# Redesigning a Minibinder Against a Bacterial N-Acetyltransferase, One Trial at a Time

The target is a protein N-acetyltransferase of the RimJ/RimL family from Desulfoluna, or possibly one domain of it. Enzymes of this class move an acetyl group from acetyl-CoA onto an amino group of a protein.

Target sequence: MDLISSRLRFRPMEEQDRRFMQRFLSDGELTRWLPVDYPCPIEQVHLHVDRRLEHWDQYGFGTFVLEELHGREPVGYCGLEHVVESPFIDLRYGLIQTVQGRGLAFEAAMRLVLYGFQGLQLPRIYGAAMPENRASVAVLTKVGMRPDKRFDCYGSNLFTASVDRATFEQAILAGVEQGT

The binder is a minibinder of 75 residues built from short helices.

Starting design: MLSREKKIKIAELLQKYFGGGDDEFRDLVLKAIDIVDKGATEEEEKEIEEAFSEENPDAYDAAKLLFKIVRKLRK

The modelled site on the target has three parts. Two are helical stretches, one running from F106 to G119 and the other from E169 to Q178. The third is a set of loops: the first residues of the chain, M1 to S6, together with L69, G179 and T180. It is a mixed surface. I172, L173 and V176 offer a greasy patch, M110 and L114 offer another, and between and around them sit charged or polar residues such as R111, Q118, E169 and E177.

The starting binder meets this site mostly with its first and fourth helices. On helix 1, K9, I10 and L13 lie along the target's second helical stretch, while Y17 and F18 reach R111 and its neighbors. On helix 4, D58 forms a salt bridge with the target's R111, D61 rests against Q118, K68 pairs with E169, and I69, K72 and L73 cover the patch around L173.

No experiment stands behind any of this: the structures, and the verdicts on binding, are all computed. Each trial below changes the best design so far and is compared with it.

## Trial 1: K68L

K68 sits on helix 4 of the binder, where its positive charge forms a salt bridge with the target's E169. The mutation K68L replaces that long charged side chain with a shorter, nonpolar one.

The change is predicted to be neutral, and the best design so far stays as it was. L68 still rests against E169, but the salt bridge is gone. A likely reading is that this salt bridge, at the edge of the site, adds little to the predicted binding.

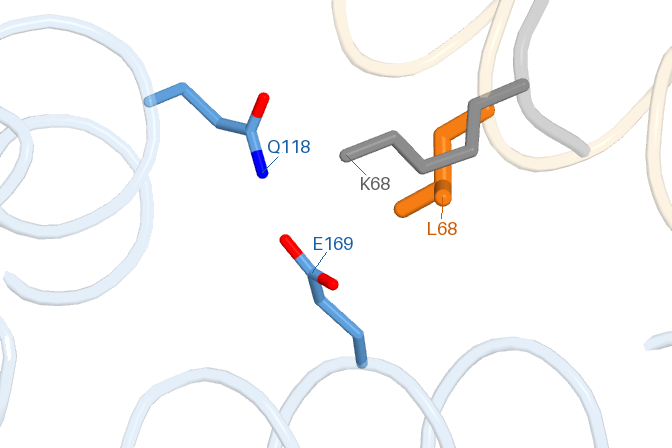
Close-up of K68L, with the old side chain in gray, the new one in orange, and the target's Q118 and E169 in blue. In every panel, a dashed line is a polar contact in that particular model; the text counts only contacts that most of the models share.

## Trial 2: D61N

D61, also on helix 4, lies against the target's Q118. The mutation D61N keeps nearly the same size and shape but swaps a negatively charged acid for a neutral amide.

This version ranks better and becomes the best design so far, so N61 is carried forward. N61 keeps its place against Q118. Elsewhere, the binder's K9 gains a contact with V176, while G20 loses a backbone hydrogen bond with S5. The gain may come from placing a neutral polar group, rather than a full charge, beside the neutral Q118.

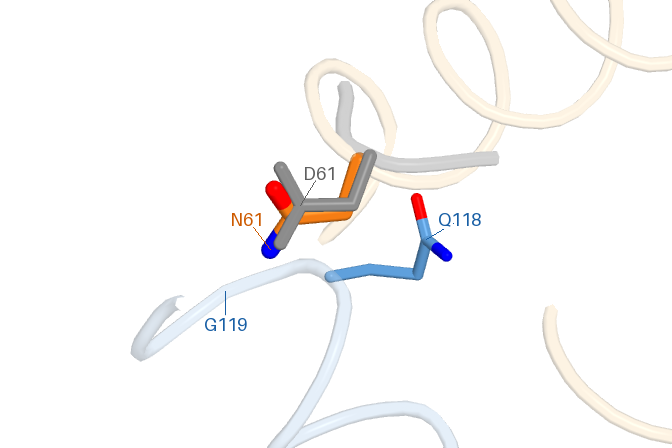
Close-up of D61N beside the target's Q118 and G119.

## Trial 3: K6E, Y17F and I69D

Three mutations arrive together. K6, on helix 1, lies against the target's V176 and E177. Y17, on the same helix, nestles among E107, M110, R111 and L114, and its backbone hydrogen-bonds to R111. I69, on helix 4, covers I172 and L173. K6E reverses a charge, Y17F removes only a hydroxyl group, and I69D puts an acid where there was a greasy side chain.

The triple mutant ranks far worse, and the best design so far is kept. The model no longer settles on a dependable placement for the binder, so there are no new contacts to read. An acid facing I172 and L173 is a plausible cause, but the trial cannot separate the three changes.

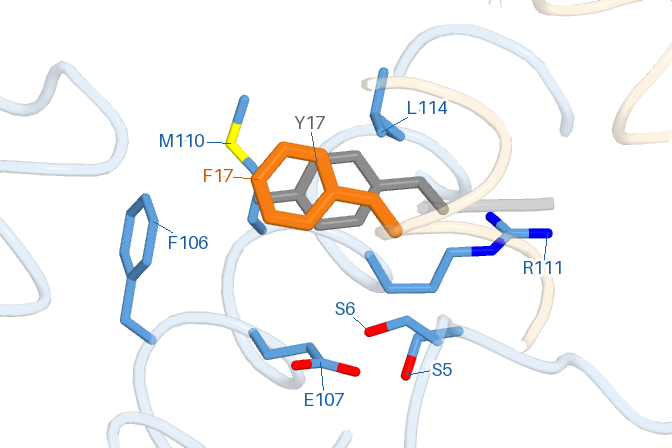
Close-up of Y17F, laid onto the earlier design's pose, near the target's S5, S6, F106, E107, M110, R111 and L114.

## Trial 4: F18R

F18 sits near the end of helix 1, with its aromatic ring against the target's R111. The mutation F18R exchanges that ring for a long, positively charged side chain.

In silico, the mutant underperforms the best design so far by a large margin, and F18 stays. The predicted complex loses its definition, leaving no reliable contacts for R18. Like charges repel, so a second arginine beside R111 probably suits this spot badly.

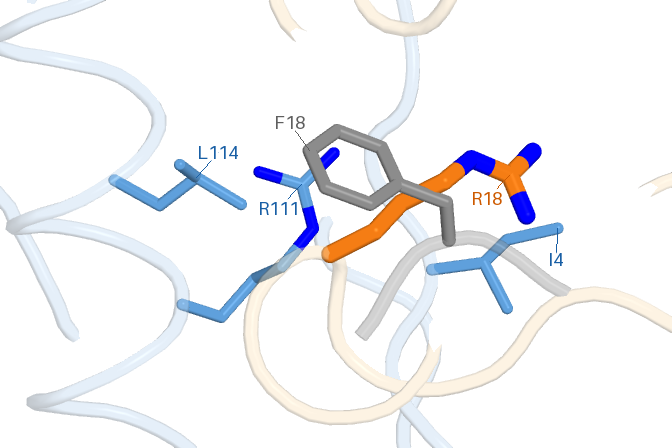
Close-up of F18R near the target's I4, R111 and L114.

## Trial 5: K72Y

K72 is close to the end of helix 4, where its side chain lies along the target's L173. The mutation K72Y brings in a large aromatic ring with a hydroxyl group at its tip.

The result is a predicted binder about as good as before, so the best design so far is unchanged. Y72 still covers L173 and adds a hydrogen bond to E177. Meanwhile I69 loses its contact with I172, and L73 loses those with L173 and V176. The new contacts and the lost ones may simply offset each other, with the bulky ring displacing its neighbors.

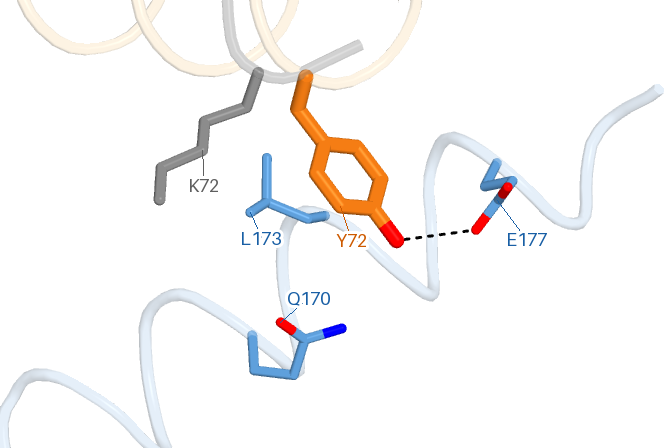
Close-up of K72Y near the target's Q170, L173 and E177.

## Trial 6: L13K, Y17H and N61M

L13, on helix 1, has only a marginal contact with the target's I172. Y17 sits among E107, M110, R111 and L114, with its backbone hydrogen-bonded to R111. N61, carried forward from trial 2, lies against Q118. L13K adds a positive charge, Y17H substitutes a smaller and more polar ring, and N61M trades an amide for a flexible nonpolar chain.

Together these changes are predicted to destabilize the complex severely, and none is kept. The model finds no trustworthy arrangement of the two chains. Placing a charged lysine near the greasy I172 could be part of the problem, though the blame cannot be divided among the three.

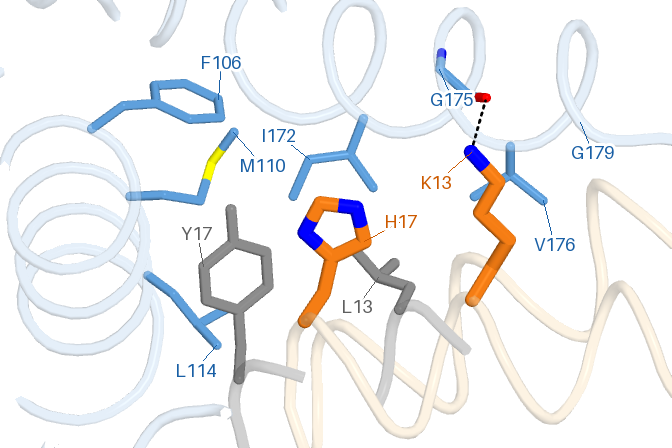
Close-up of L13K and Y17H near the target's F106, M110, L114, I172, G175, V176 and G179.

## Trial 7: F18V

Here F18, whose ring lies against the target's R111, is changed again. The mutation F18V stays nonpolar but is much smaller and has no aromatic ring.

The mutant is a far poorer predicted binder, and F18 remains in place. Once more the pose becomes too uncertain to list contacts for the new residue. Since valine brings no charge, repulsion cannot be the whole story at this position; the size of the ring, its aromatic character, or both seem to matter.

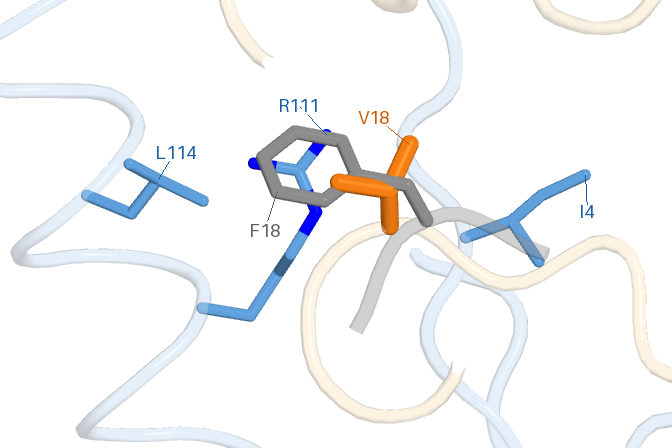
Close-up of F18V near the target's I4, R111 and L114.

## Trial 8: K6N

K6 lies near the start of helix 1, against the target's V176 and E177. The mutation K6N removes the positive charge and shortens the side chain while keeping it polar.

The change makes no clear difference to the ranking, and the best design so far keeps its lysine. N6 still touches V176 but no longer reaches E177. Asparagine's shorter side chain probably explains the lost contact, which seems to count for little here.

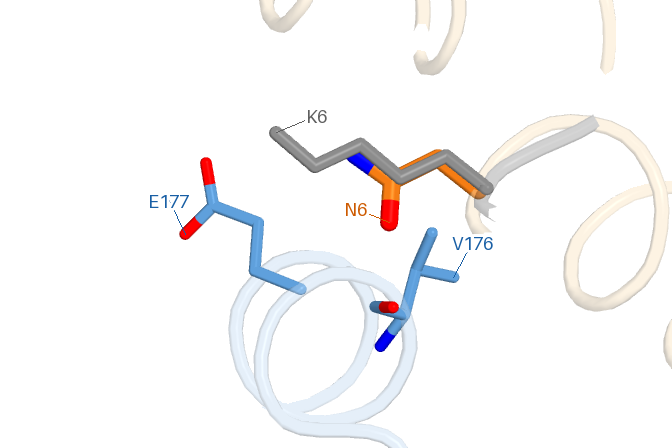
Close-up of K6N near the target's V176 and E177.

## Trial 9: L73E

L73, near the end of helix 4, covers the target's L173, V176 and E177. The mutation L73E replaces this nonpolar side chain with a negatively charged one.

The variant ranks worse, so L73 is kept. E73 now sits close to E177, which carries the same charge. There are gains elsewhere: P57 touches I4, and the side chain of K64 hydrogen-bonds to the backbone of Q118. They do not rescue the ranking. Repulsion between the two acids is the likely reason.

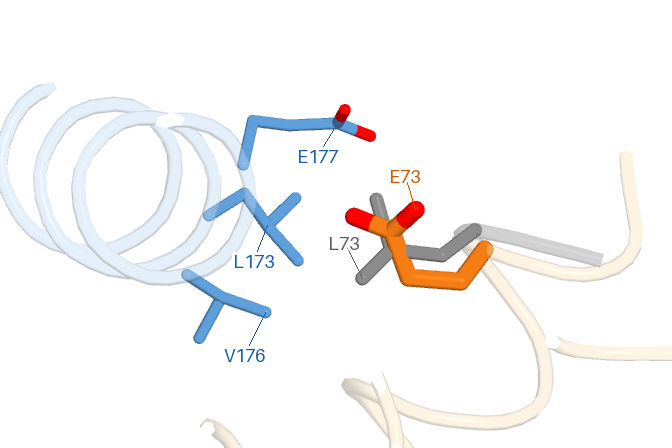
Close-up of L73E near the target's L173, V176 and E177.

## Trial 10: E55Y, A62G and K68L

E55, on helix 3, and A62, on helix 4, have no lasting contact with the target. K68 lies against E169 and forms a salt bridge with it. E55Y swaps an acid for an aromatic ring, A62G removes a methyl group, and K68L is the mutation from trial 1, now made alongside N61.

The combination outperforms the best design so far in silico and replaces it, so Y55, G62 and L68 are all carried forward. L68 rests against E169 without the salt bridge, while Y55 and G62 still make no steady contact with the target. The contacts do not explain the gain. K68L alone was neutral in the starting design, so the benefit may depend on the other two mutations or on the combination.

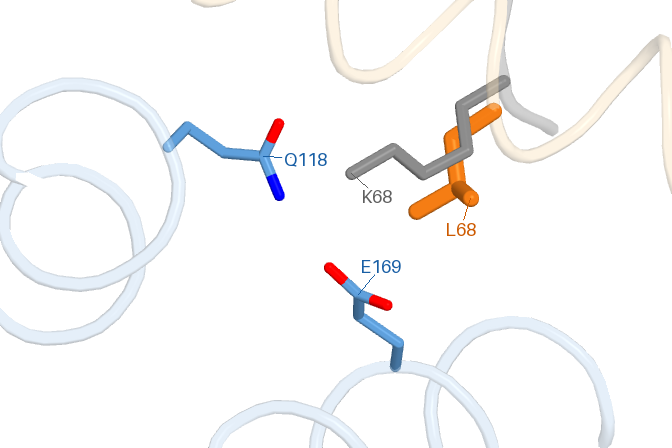
Close-up of K68L near the target's Q118 and E169.

## Trial 11: G20L

G20 lies in the loop after helix 1, at the fringe of the target's I4, S5, S6 and L69. The mutation G20L puts a sizeable nonpolar side chain where there was none.

The mutant is a poorer predicted binder, and G20 stays. L20 does find a contact with I4, but K6 loses its hold on V176 and L65 loses its hold on Q118. The added bulk may disturb how the binder sits, costing more than the new contact returns.

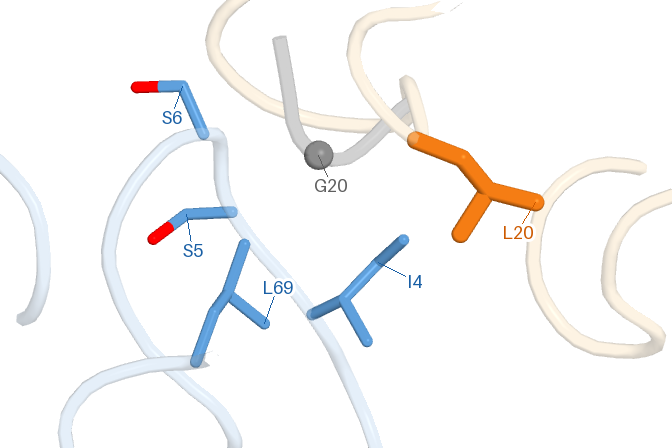
Close-up of G20L near the target's I4, S5, S6 and L69.

## Trial 12: D27E

D27 is on helix 2, away from the target, with no steady contact. The mutation D27E lengthens the side chain slightly and keeps its negative charge.

It is predicted to be neutral, leaving the best design so far as it was. E27 makes no steady contact either, though K9 loses its touch on G179. Such a conservative change outside the interface would be expected to matter little.

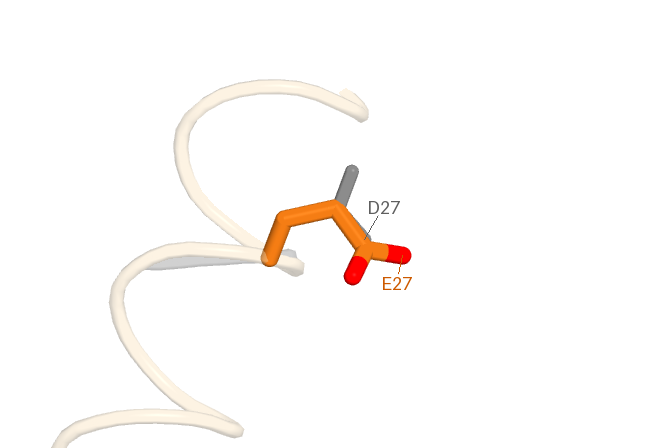
Close-up of D27E, with no target residue close enough to be drawn.

## Trial 13: L65Q

L65 is on helix 4, resting against the target's Q118. The mutation L65Q keeps a side chain of broadly similar length but makes its end polar.

The predicted effect is strongly deleterious, and L65 is retained. The model loses confidence in where the binder sits, so Q65 has no contacts worth reporting. Losing a nonpolar side chain is the obvious suspect, but a single contact with Q118 does not by itself account for so large a drop.

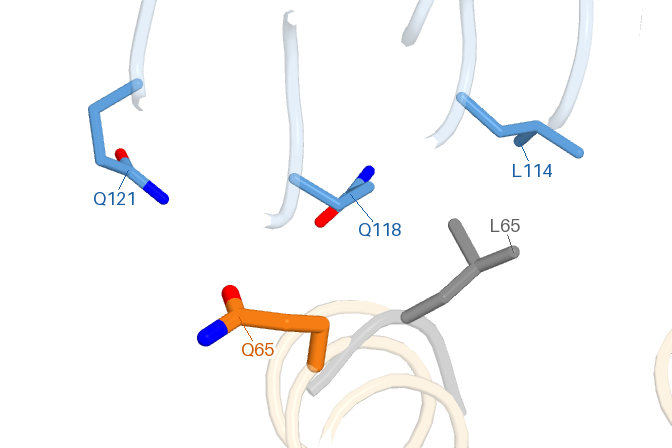
Close-up of L65Q near the target's L114, Q118 and Q121.

## Trial 14: K16N, R26K and I69L

K16, on helix 1, shares a backbone-to-backbone hydrogen bond with the target's S6. R26, on helix 2, has no steady contact. I69, on helix 4, covers I172 and L173. K16N removes a charge, R26K preserves one, and I69L exchanges one greasy side chain for another of the same size but a different shape.

This triple mutant ranks worse, and the best design so far stands. Yet the contacts look intact: N16 keeps the backbone hydrogen bond and also touches S6, and L69 still covers I172 and L173. The contacts therefore do not explain the loss, and the trial does not show which mutation causes it.

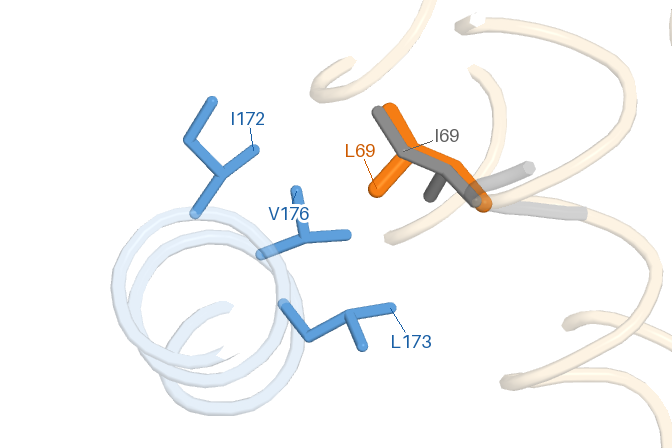
Close-up of I69L near the target's I172, L173 and V176.

## Trial 15: K16N, K38A and I69L

K16N and I69L return, affecting the backbone partner of S6 and the residue covering I172 and L173. The third mutation is now K38A, at the end of helix 2, which trims a charged side chain that has no steady contact with the target.

This set, too, is predicted to be deleterious, and nothing is carried forward. As before, N16 holds its hydrogen bond and touches S6, L69 keeps both of its contacts, and A38 touches nothing steadily. The two mutations shared with trial 14 are natural suspects, but the visible contacts again offer no reason.

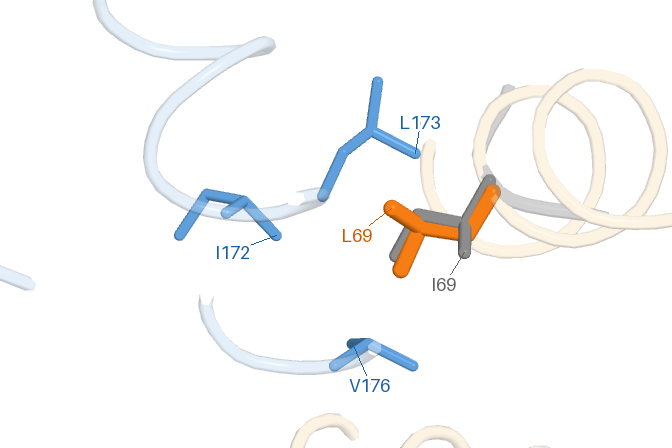
Close-up of I69L, here made alongside K16N and K38A, near the target's I172, L173 and V176.

## Trial 16: K6L, F18E and D58T

K6 lies against the target's V176 and E177. F18 now touches L114 as well as R111. D58, at the start of helix 4, rests on M1 and L3 and forms a salt bridge with R111. K6L removes a positive charge, F18E replaces the ring with an acid, and D58T replaces an acid with a small, neutral polar side chain.

The combination ranks far worse, so all three original residues stay. No dependable pose emerges. D58T removes the charge needed for the salt bridge with R111, which may contribute, but the shares of the three mutations cannot be told apart.

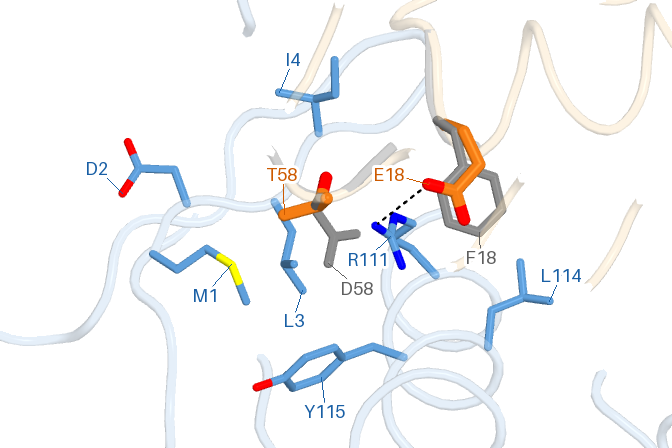
Close-up of F18E and D58T near the target's M1, D2, L3, I4, R111, L114 and Y115.

## Trial 17: F18D

F18, in contact with the target's R111 and L114, is changed on its own once more. The mutation F18D introduces a short, negatively charged side chain.

It is predicted to destabilize the complex badly, and F18 is kept. The placement of the binder again becomes unreliable. An acid could in principle attract R111, but any such attraction evidently does not make up for the lost nonpolar ring.

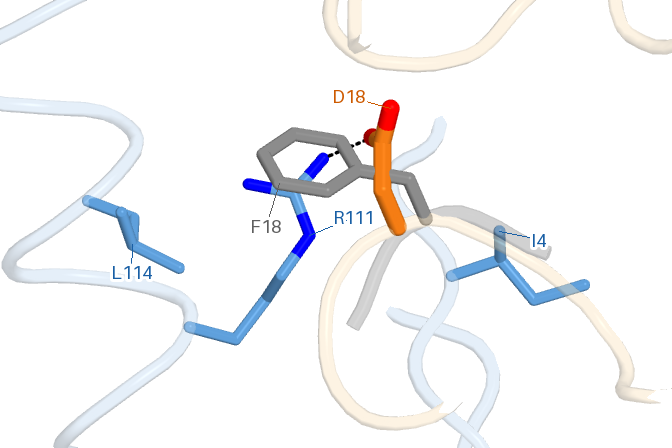
Close-up of F18D near the target's I4, R111 and L114.

## Trial 18: K16N, R26K and V29A

K16N and R26K appear together again, the first at the backbone partner of S6 and the second off the interface. With them comes V29A, which shortens a nonpolar side chain on helix 2 that has no steady contact with the target.

This variant ranks level with the best design so far, which remains unchanged. N16 keeps the backbone hydrogen bond with S6, and neither K26 nor A29 gains a steady contact. Backbone hydrogen bonds do not depend directly on the side chain, which may be why K16N is tolerated here. The result also shifts suspicion for trials 14 and 15 toward I69L, without proving it.

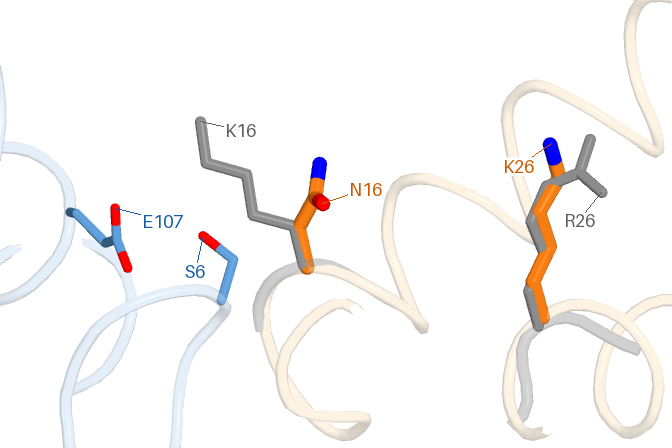
Close-up of K16N and R26K near the target's S6 and E107.

## The design that comes out on top

The overall best is the design from trial 10, which carries D61N, E55Y, A62G and K68L. It ranks far better than the starting design, and its modelled interface is confident.

Final design: MLSREKKIKIAELLQKYFGGGDDEFRDLVLKAIDIVDKGATEEEEKEIEEAFSEYNPDAYNGAKLLFLIVRKLRK

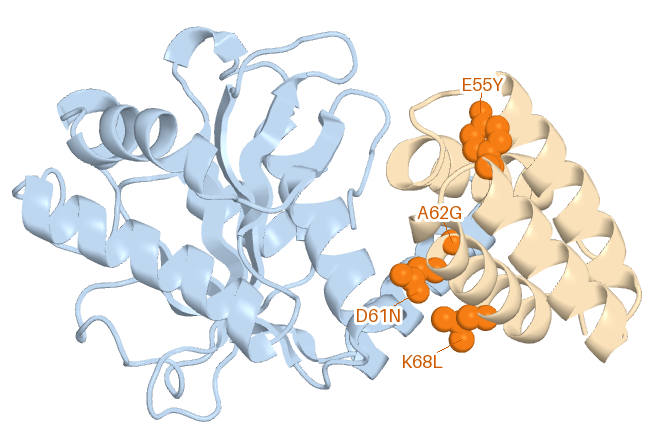
The whole final complex, with the target in pale blue, the binder in pale orange, and the side chains that differ from the start as orange spheres.

## What this target wants from a binder

The predictions favor a binder that lays two helices across the site, with nonpolar side chains at the center and more freedom at the edges.

The clearest demand is at position 18, facing R111 and L114. Arginine, valine and aspartate each fail there on their own, and glutamate fails in company. The predictions favor keeping the large aromatic phenylalanine; neither a charge nor a small greasy side chain replaces it. Position 65, near Q118, also calls for its nonpolar leucine, since glutamine alone is predicted to be very damaging.

Position 73 should stay nonpolar against L173 and V176, and an acid there is best avoided because E177 is close by. Position 69 faces I172 and L173, and isoleucine is the safe choice. Aspartate and leucine both appear only in sets that rank worse, so the case against each is suggestive rather than settled. The same caution applies to Y17 and to D58 with its salt bridge to R111: both are worth keeping, but neither was tested alone.

Polar contacts need judgment. Beside Q118, a neutral asparagine at position 61 is favored over aspartate. The salt bridge from position 68 to E169 appears dispensable, and leucine is acceptable there. Position 6 tolerates asparagine, and position 72 accepts either lysine or tyrosine. Position 16 seems to tolerate asparagine, provided the backbone hydrogen bond with S6 remains. In the loop, glycine at position 20 is preferred to bulky leucine, even though leucine gains a contact.

The last lesson is about reading contacts. E55Y and A62G belong to a set that ranks better without touching the target steadily, while sets containing I69L rank worse with their contacts intact. A contact map helps to explain a prediction, but here it does not tell the whole story.